The starting design is a 93-residue minibinder that meets its target, a NUDIX hydrolase from Bacillota, along two stretches of backbone and one helix. Its first strand pairs with a target strand, a loop forms hydrogen bonds with another, and its third helix lays side chains across the target's sheet.

Target sequence: MEHKTPKHIVAVAGYLTNEKDEVLLTKVHWRADTWELPGGQVEEGEALDQAVCREIKEETGLTVKPIGITGVYYNTSMHILAVVFKVAYVSGEIKIQSE

Starting design: EKFSVFFFSPNGYEAEEEFEKNREAIKEVKKELLEYMKENDILIIVFSEEIEELIAELMKKYGLGPSFSHILKAILHALAWRLQEERRRRRRR

Folding the sequences together gives this model.
């Protein structure tokens, strides 16, 4: 008996706060009115905590350390499982790009 | 290069004009979300159709446009972490 193993995209995002308890959000494109937690897809062979650190570094320049999980999502239309980490700031400077 | 980076506070907004115009509505939604999480003993958000419907209902109730759905989800994560930290402090006592 043969059947295909279901496949799902895995994504991660990070909830990061500064010392004023302000949450970091990113806006992918200037024409989009959407602010989102920084994150992206987990690559093949990549651990989820590694992925969230990589995505945040790529998107913001910040080095962070994952310290917990605050949520899990599944998008049935796109077959995406998303895990949201609480991350702690380690180092780096944010470049702010405004319209 | 394609990213805009911005900080905002779940309790207050330093940021865009849109957030400022809706500051009171967001404050009220945050209160309702916190109450819901406490009533249901939610410490980790497991998003389901029920949670998505709650977010949509609150946005409609308080006149928040669809662009706010991700912001309210970020607020939920902030609340989840706060409740987790509160639970940990009680255990250490």
């Amino acid at each position: 008996m043969e059947h295909k193993t279901p496949k799902h995209i895995v994504a991660v995002a990070g909830y990061l706060t500064n010392e004023k308890d302000e949450v970091l959000l990113t806006k992918v494109h200037w024409r989009a009115d959407t602010w989102e937690l920084p994150g992206g897809q987990v690559e093949e062979g990549e651990a989820l905590d590694q992925a969230v650190c990589r995505e945040i570094k790529e998107e913001t320049g910040l080095t962070v350390k994952p310290i917990g999980i605050t949520g899990v999502y599944y998008n049935t239309s796109m077959h995406i499982l998303a895990v949201v980490f609480k991350v702690a700031y380690v180092s780096g400077e944010i470049k702010i790009q405004s319209e | 290069e394609k990213f805009s980076v911005f900080f905002f506070s779940p309790n207050g907004y330093e940021a865009e004009e849109e957030f400022e115009k809706n500051r009171e509505a967001i404050k009220e939604v945050k209160k309702e979300l916190l109450e819901y999480m406490k009533e249901n003993d939610i410490l980790i958000i497991v998003f389901s159709e029920e949670i998505e419907e709650l977010i949509a209902e609150l946005m409609k109730k308080y006149g928040l446009g669809p662009s706010f759905s991700h912001i309210l989800k970020a607020i939920l994560h902030a609340l989840a972490w706060r409740l987790q930290e509160e639970r940990r402090r009680r255990r250490r006592r």

The structures and binding effects described here are computed estimates, and only experiments could confirm them. Each step mutates the template, meaning the best design so far, and is compared with it.

## Step 1: Position 5

Q: The binder's Val5, in its first strand, rests against the target's Leu24 and Ile94. What comes of mutating valine 5 to tryptophan?

A: The design ranks about the same, and the template stays. Trp5 touches Ile94 but not Leu24, while binder Phe8 loses target Leu25. The extra bulk brings no predicted gain.

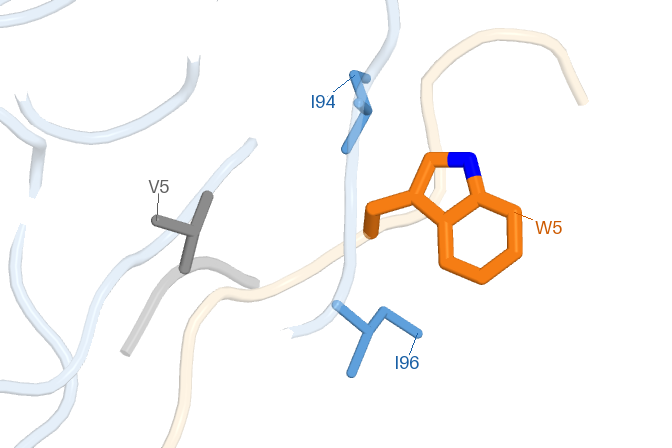
Valine 5 to tryptophan near target Ile94 and Ile96, with the old side chain gray, the new one orange and target residues blue. Only one of the repeated predictions is pictured each time, with dashes for its possible hydrogen bonds; only those that persist from model to model count as bonds in the text.

## Step 2: Positions 16 and 45

Q: In the binder's loops, Glu16 touches target Trp35, and Ile45 makes backbone hydrogen bonds with target Thr70 and Val72. How do glutamate 16 to arginine and isoleucine 45 to methionine fare?

A: They score level with the template and are dropped. Arg16 has no stable partner, suggesting that the old contact is dispensable. Met45 keeps both bonds, which need no particular side chain.

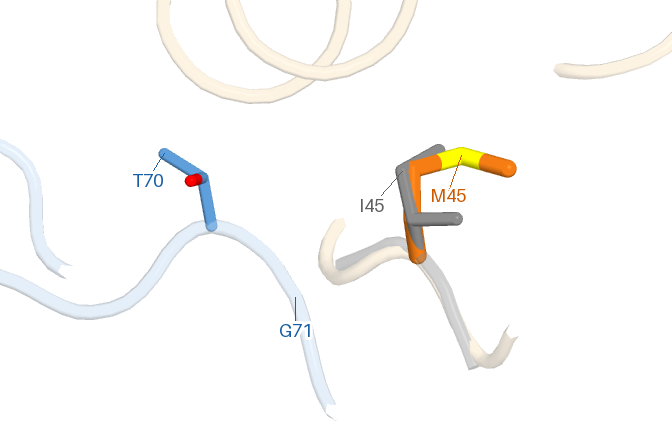
Isoleucine 45 to methionine, beside target Thr70 and Gly71.

## Step 3: Positions 2 and 74

Q: Binder Lys2 only grazes target Lys27, Val28, His29 and Gln97, while Ala74, in the third helix, touches target Leu37. What follows from lysine 2 to isoleucine with alanine 74 to isoleucine?

A: The modelled interaction gets stronger, and both mutations enter the template. Ile2 meets target His29 and Ile74 reaches Val23 and Leu25, though binder His77 loses its hydrogen bond to the backbone of target Thr70. Better coverage of nonpolar surface is a plausible reason, but neither mutation can be credited alone.

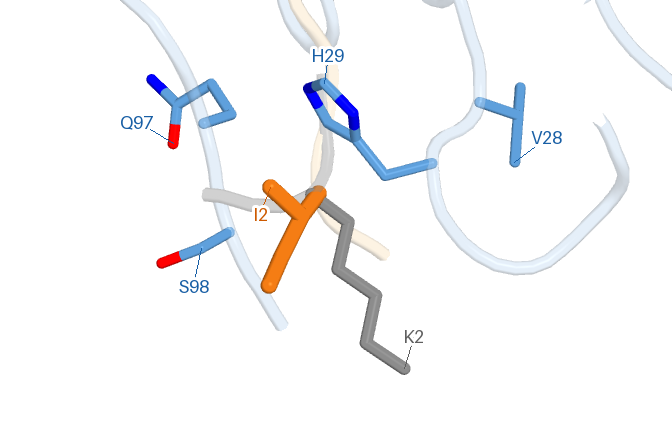
Lysine 2 to isoleucine, with target Val28, His29, Gln97 and Ser98.

## Step 4: Position 7

Q: Phe7, in the binder's first strand, lies against target Asn18, Glu22, Leu24 and Ile94. What does phenylalanine 7 to asparagine do?

A: It scores below the template and is discarded. Asn7 merely brushes target Glu22 and Val23. Binder Phe3 loses target Glu59, and Ser4 and Phe6 lose Trp35, although Ala80 gains Thr70. A small polar amide probably cannot replace the ring's broad nonpolar surface.

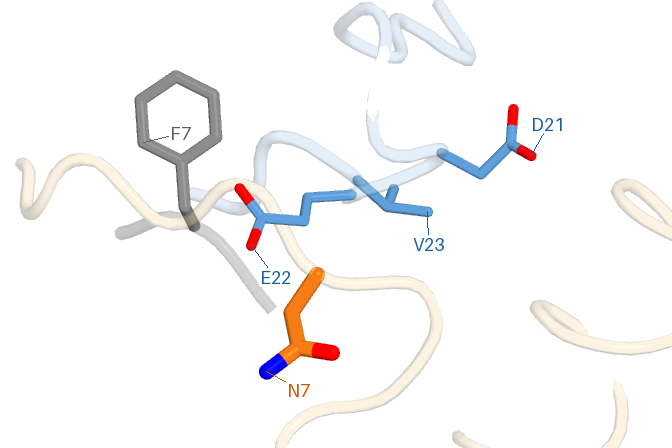
Phenylalanine 7 to asparagine, near target Asp21, Glu22 and Val23.

## Step 5: Positions 6 and 47

Q: Binder Phe6 bonds to the backbone of target Leu25 and touches Trp35; Phe47, in a loop, bonds to the backbone of target Val72 and touches Tyr73. What happens with phenylalanine 6 to leucine and phenylalanine 47 to isoleucine?

A: The ranking hardly moves, so the template stands. Both replacements keep those contacts, while binder Val46 picks up target Val72 and Ala80 picks up Thr70. In this combination, branched nonpolar side chains seem adequate substitutes for the rings.

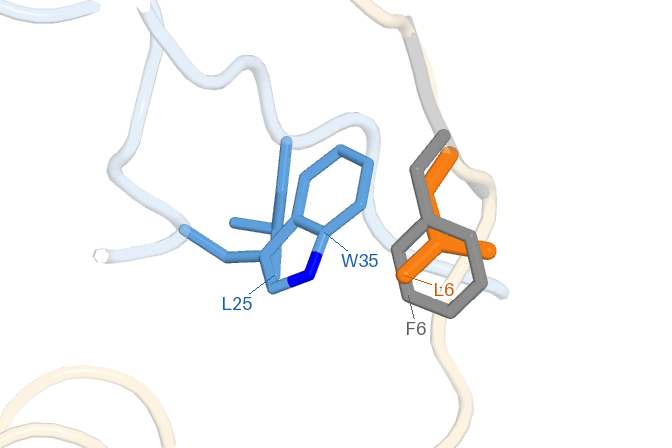
Phenylalanine 6 to leucine, beside target Leu25 and Trp35.

## Step 6: Positions 3 and 4

Q: The binder's Phe3 sits against target Val28 and Glu59, and Ser4 touches Trp35 and bonds to the backbone of Lys27. Where do phenylalanine 3 to tyrosine and serine 4 to isoleucine leave the design?

A: It ranks about where it did, and neither is kept. Tyr3 only skims target Thr26, Lys27 and Gln97, and Ile4 skims Leu25 and Gln97. The contacts do not explain why this loosening costs so little.

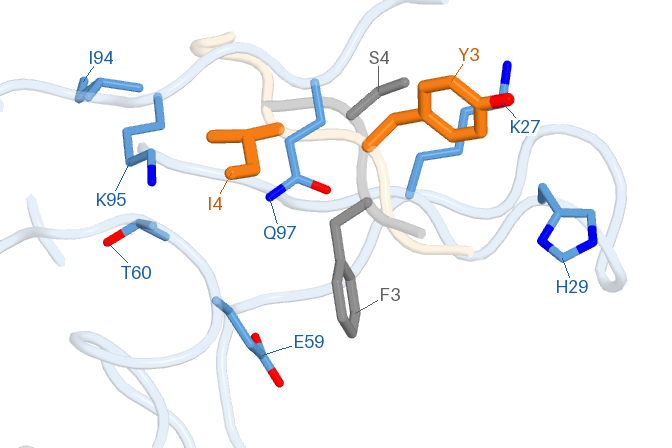
Phenylalanine 3 to tyrosine and serine 4 to isoleucine, with target residues including Lys27, Glu59 and Gln97.

## Step 7: Positions 5 and 47

Q: Binder Val5 contacts target Leu24 and Ile94, and Phe47 contacts Val72 and Tyr73. What is the effect of valine 5 to alanine with phenylalanine 47 to leucine?

A: The modelled interaction gets weaker, and the template stays. Leu47 keeps its contacts, but Ala5 just grazes target Glu22. The binder shifts, breaking its backbone bonds to target Leu25 and Lys27. Alanine may be too small to seat the strand, though Leu47 could share the blame.

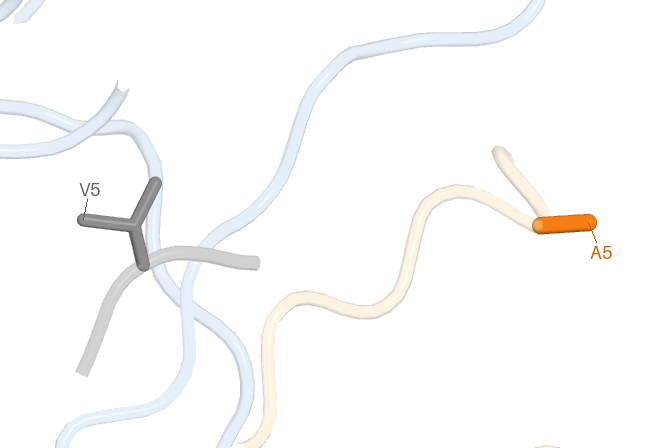
Valine 5 to alanine, with no target residue close enough to be drawn.

## Step 8: Positions 1 and 4

Q: Binder Glu1 touches target Trp30 and Glu99 and bonds to the latter's backbone, placing two negative charges close together. Ser4 contacts target Lys27 and Trp35. How do glutamate 1 to serine and serine 4 to glutamate turn out?

A: The pair scores above the template and is carried forward. Ser1 has no lasting contact, Glu4 keeps the backbone bond to Lys27 and the contact with Trp35, and binder Ile2 leaves target His29. Relief of charge repulsion may be the reason, but the two mutations are not separated.

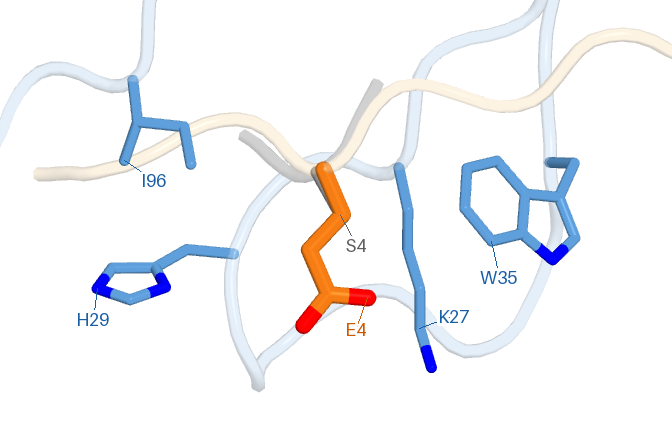
Serine 4 to glutamate, among target Lys27, His29, Trp35 and Ile96.

## Step 9: Positions 1 and 8

Q: Binder Ser1 has no regular partner, while Phe8, in the first strand, bonds to the backbone of target Val23 and touches Leu25. What about serine 1 to arginine with phenylalanine 8 to glutamate?

A: This design ranks far worse and is set aside. Neither new residue holds a contact, the binder moves, and its backbone bonds to target Val23, Leu25 and Lys27 disappear. A carboxylate facing nonpolar Leu25 is the likelier cause, although Arg1 is not tested alone.

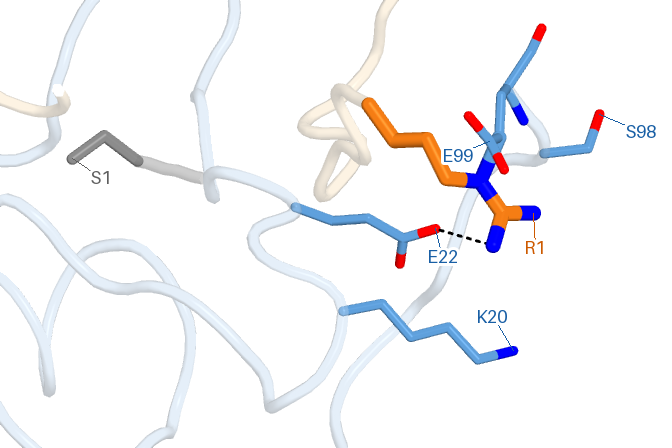
Serine 1 to arginine, with target Lys20, Glu22, Ser98 and Glu99.

## Step 10: Position 5

Q: Binder Val5 lies on target Leu24 and Ile94. What does valine 5 to phenylalanine bring?

A: The score is essentially unchanged, as is the template. Phe5 keeps both partners and adds target Thr26, Glu59 and Thr60, while binder His77 loses target Tyr15. There appears to be room for a ring, but more contacts need not mean stronger predicted binding.

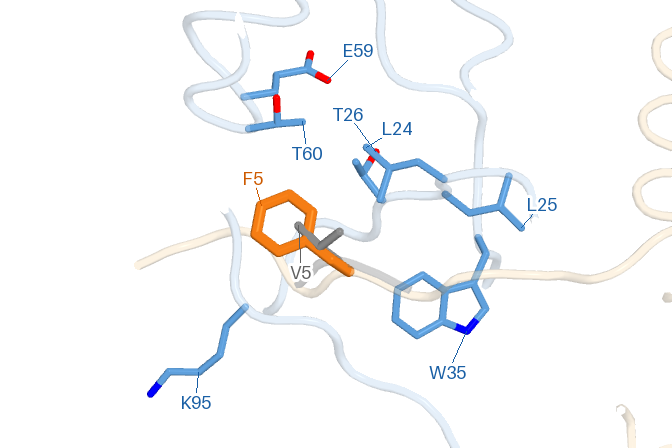
Valine 5 to phenylalanine, with target residues including Leu24, Thr26, Glu59 and Thr60.

## Step 11: Positions 4 and 7

Q: Binder Glu4 contacts target Lys27 and Trp35, and Phe7 covers Asn18, Glu22, Val23, Leu24 and Ile94. How do glutamate 4 to phenylalanine and phenylalanine 7 to glutamine compare with the template?

A: They score below it and are not retained. Phe4 makes only glancing contacts and Gln7 no stable ones; the binder shifts and loses its backbone bonds to target Leu25 and Lys27. This fits step 4, where position 7 also turns polar, though Phe4 may contribute.

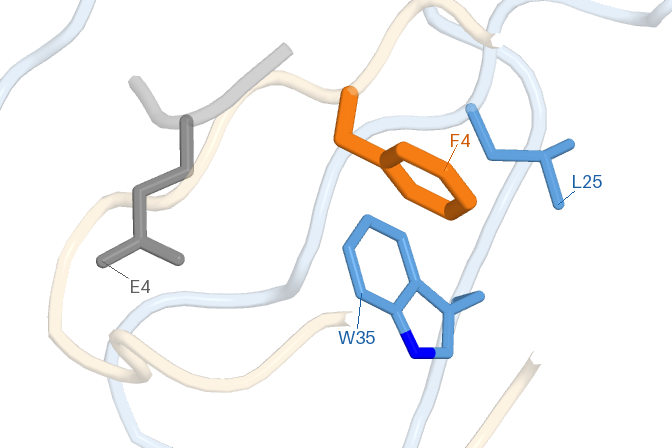
Glutamate 4 to phenylalanine, near target Leu25 and Trp35.

## Step 12: Position 45

Q: The backbone of binder Ile45 forms hydrogen bonds with target Thr70 and Val72. What results from isoleucine 45 to valine?

A: The design ranks better, and Val45 joins the template. The same bonds remain, so the contacts do not account for the gain. Perhaps a shorter branched side chain lets the loop settle more comfortably.

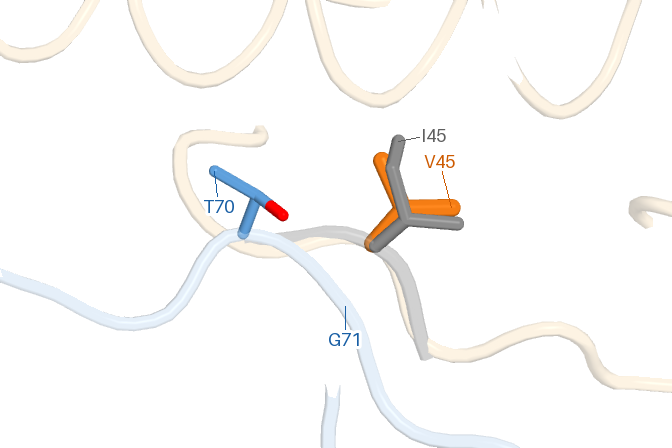
Isoleucine 45 to valine, beside target Thr70 and Gly71.

## Step 13: Positions 5 and 30

Q: Binder Val5 touches target Leu24 and Ile94, whereas Lys30, in the first helix, has no steady target contact. What comes of valine 5 to tryptophan with lysine 30 to tyrosine?

A: The modelled interaction stays much the same, and both are dropped. Trp5 meets target Leu24, Leu25, Thr26 and Thr60 but gives up Ile94, apparently an even trade. Tyr30 finds no partner.

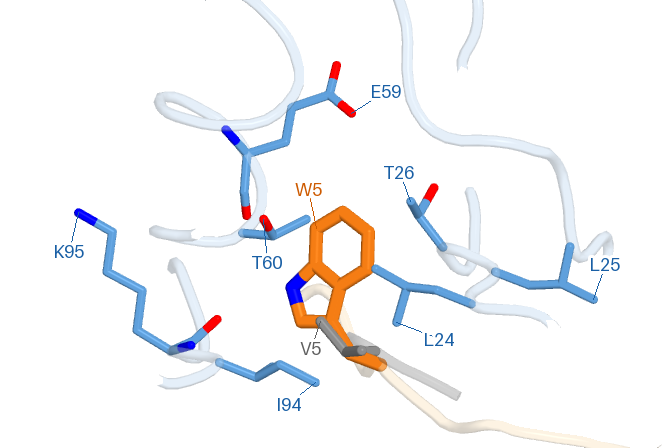
Valine 5 to tryptophan, with target residues including Leu24, Leu25, Thr26 and Thr60.

## Step 14: Positions 8 and 67

Q: Binder Phe8 bonds to target Val23 and rests on Leu25; Ser67, in the third helix, makes no lasting contact. How do phenylalanine 8 to leucine and serine 67 to lysine fare?

A: They rank alongside the template, which stays. Leu8 preserves both interactions, Lys67 stays free, and binder Tyr13 gains target Trp35. Taken with step 9, this suggests that position 8 needs nonpolar character more than a ring.

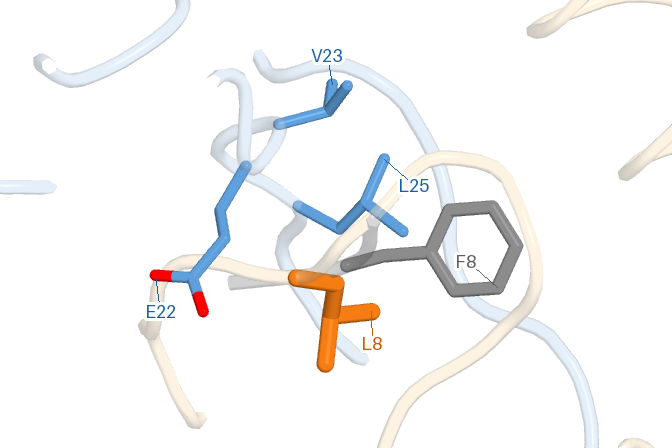
Phenylalanine 8 to leucine, by target Glu22, Val23 and Leu25.

## Step 15: Position 47

Q: Binder Phe47 bonds to the backbone of target Val72 and leans on Tyr73. What does phenylalanine 47 to methionine do?

A: The modelled interaction gets much weaker, so Phe47 stays. Met47 keeps both contacts, and binder Ile44 loses target Ile69, which hardly explains so large a drop. Since isoleucine is tolerated in step 5, methionine's flexibility may matter more than the missing ring.

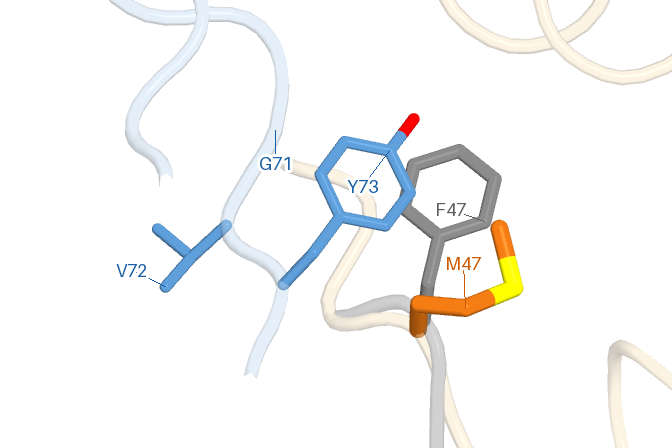
Phenylalanine 47 to methionine, alongside target Gly71, Val72 and Tyr73.

## Step 16: Positions 7 and 67

Q: Binder Phe7 spans target Asn18, Glu22, Leu24 and Ile94, and Ser67 has no stable partner. What follows from phenylalanine 7 to asparagine with serine 67 to lysine?

A: The design ranks worse and is discarded. Asn7 retains only Glu22, and Lys67 engages nothing. Asparagine alone also scores lower in step 4, so the lost nonpolar contacts are the probable cause.

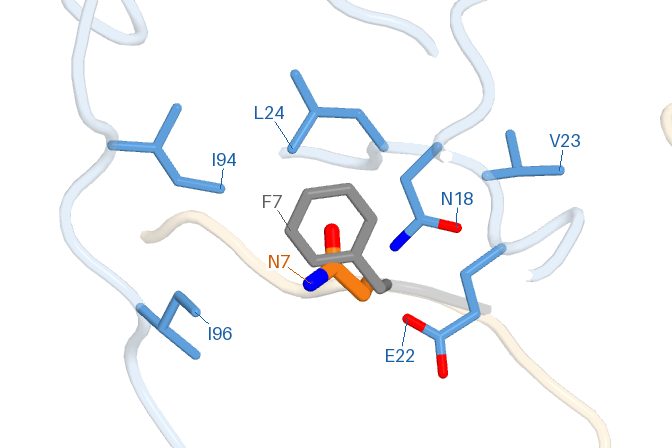
Phenylalanine 7 to asparagine, with target residues including Asn18, Glu22, Leu24 and Ile94.

## Step 17: Positions 5 and 29

Q: Binder Val5 sits against target Leu24 and Ile94, while Val29, in the first helix, has no regular target contact. What happens with valine 5 to tryptophan and valine 29 to alanine?

A: The pair scores on a par with the template and is not adopted. Trp5 adds target Thr26, Thr60 and Lys95, binder Phe6 and Phe7 gain contacts, and Ala29 makes none. Valine seems already to supply what this site needs.

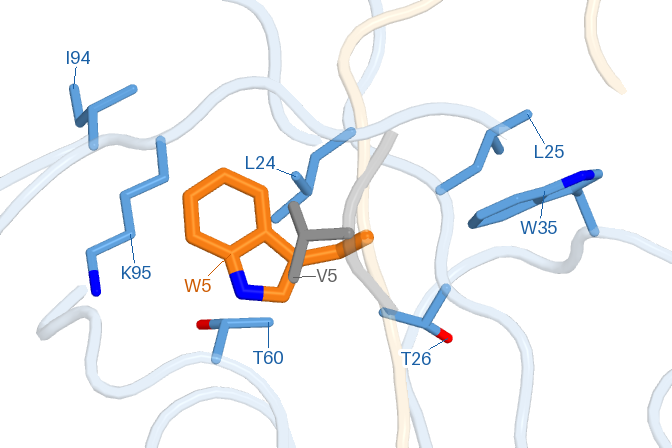
Valine 5 to tryptophan, with target residues including Leu24, Thr60, Ile94 and Lys95.

## Step 18: Position 7

Q: The ring of binder Phe7 contacts target Asn18, Glu22, Leu24 and Ile94. What is the effect of phenylalanine 7 to aspartate?

A: It scores below the template, and Phe7 remains. The binder shifts, and Asp7 sits near the negative charge of target Glu22. Repulsion probably compounds the loss of nonpolar packing.

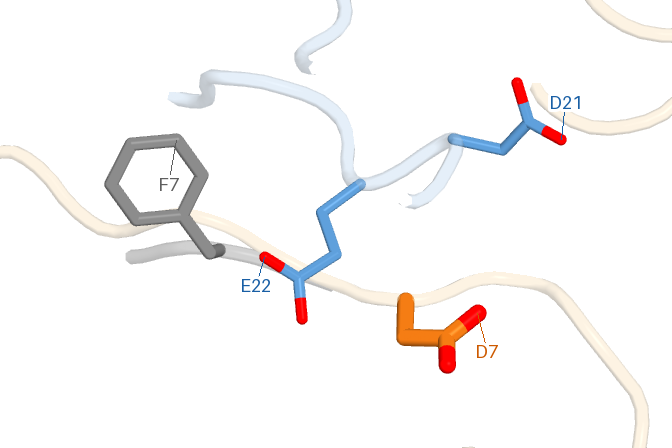
Phenylalanine 7 to aspartate, near target Asp21 and Glu22.

## Step 19: Positions 5 and 18

Q: Binder Val5 touches target Leu24 and Ile94, and Glu18, in the first helix, has no steady target contact. How do valine 5 to tryptophan and glutamate 18 to proline turn out?

A: The modelled interaction gets weaker, and the template stands. Trp5 adds target Thr60, Leu62 and Ile96 and a hydrogen bond to the backbone of Lys95, but binder His77 loses target Tyr73. Pro18 has no target partner. Tryptophan is neutral in the earlier steps, so suspicion falls on proline, which lacks the backbone hydrogen a helix normally uses.

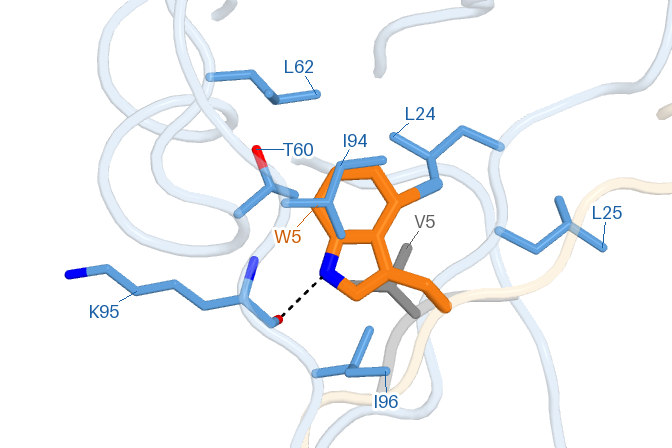
Valine 5 to tryptophan, with target residues including Leu24, Leu62, Lys95 and Ile96.

## The final design

The best design is the template from step 12, carrying Ser1, Ile2, Glu4, Val45 and Ile74. It ranks far better than the start, and its interface is predicted with confidence.

Final sequence: SIFEVFFFSPNGYEAEEEFEKNREAIKEVKKELLEYMKENDILIVVFSEEIEELIAELMKKYGLGPSFSHILKIILHALAWRLQEERRRRRRR

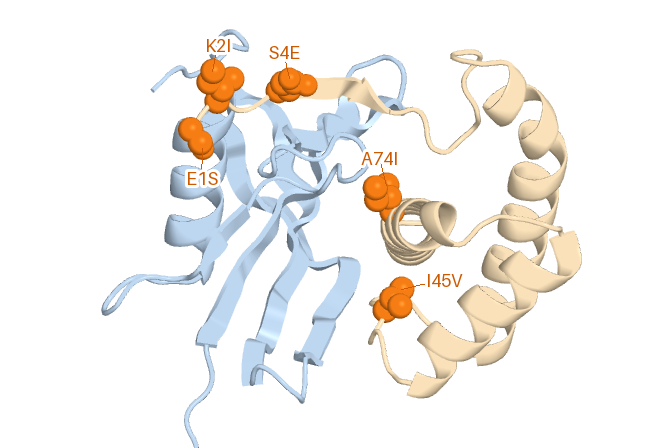
The final complex, with the target pale blue, the binder pale orange and side chains that differ from the start as orange spheres.

## What this target wants

The predictions favor a binder strand whose positions 4, 6 and 8 pair with the backbone of target Lys27, Leu25 and Val23, supported by nonpolar side chains. That means phenylalanine at 7, valine at 5, where larger rings add no predicted benefit, and phenylalanine or leucine at 6 and 8.

In the loop bonding to target Thr70 and Val72, they favor valine at 45 and phenylalanine at 47, where isoleucine also appears acceptable. On the helix, Ile74, adopted together with Ile2, covers target Val23 and Leu25. Binder His77 bonds to target Thr70 and Tyr73, Trp81 lies on Ile67, Thr70 and Lys86, and Gln84 bonds to the backbone of Ile69, though these three are never varied.

The predictions argue against polar or acidic residues at 7 and methionine at 47. On the less certain evidence of paired mutations, they also disfavor alanine at 5, glutamate at 8, proline in the first helix and a negative charge beside target Glu99.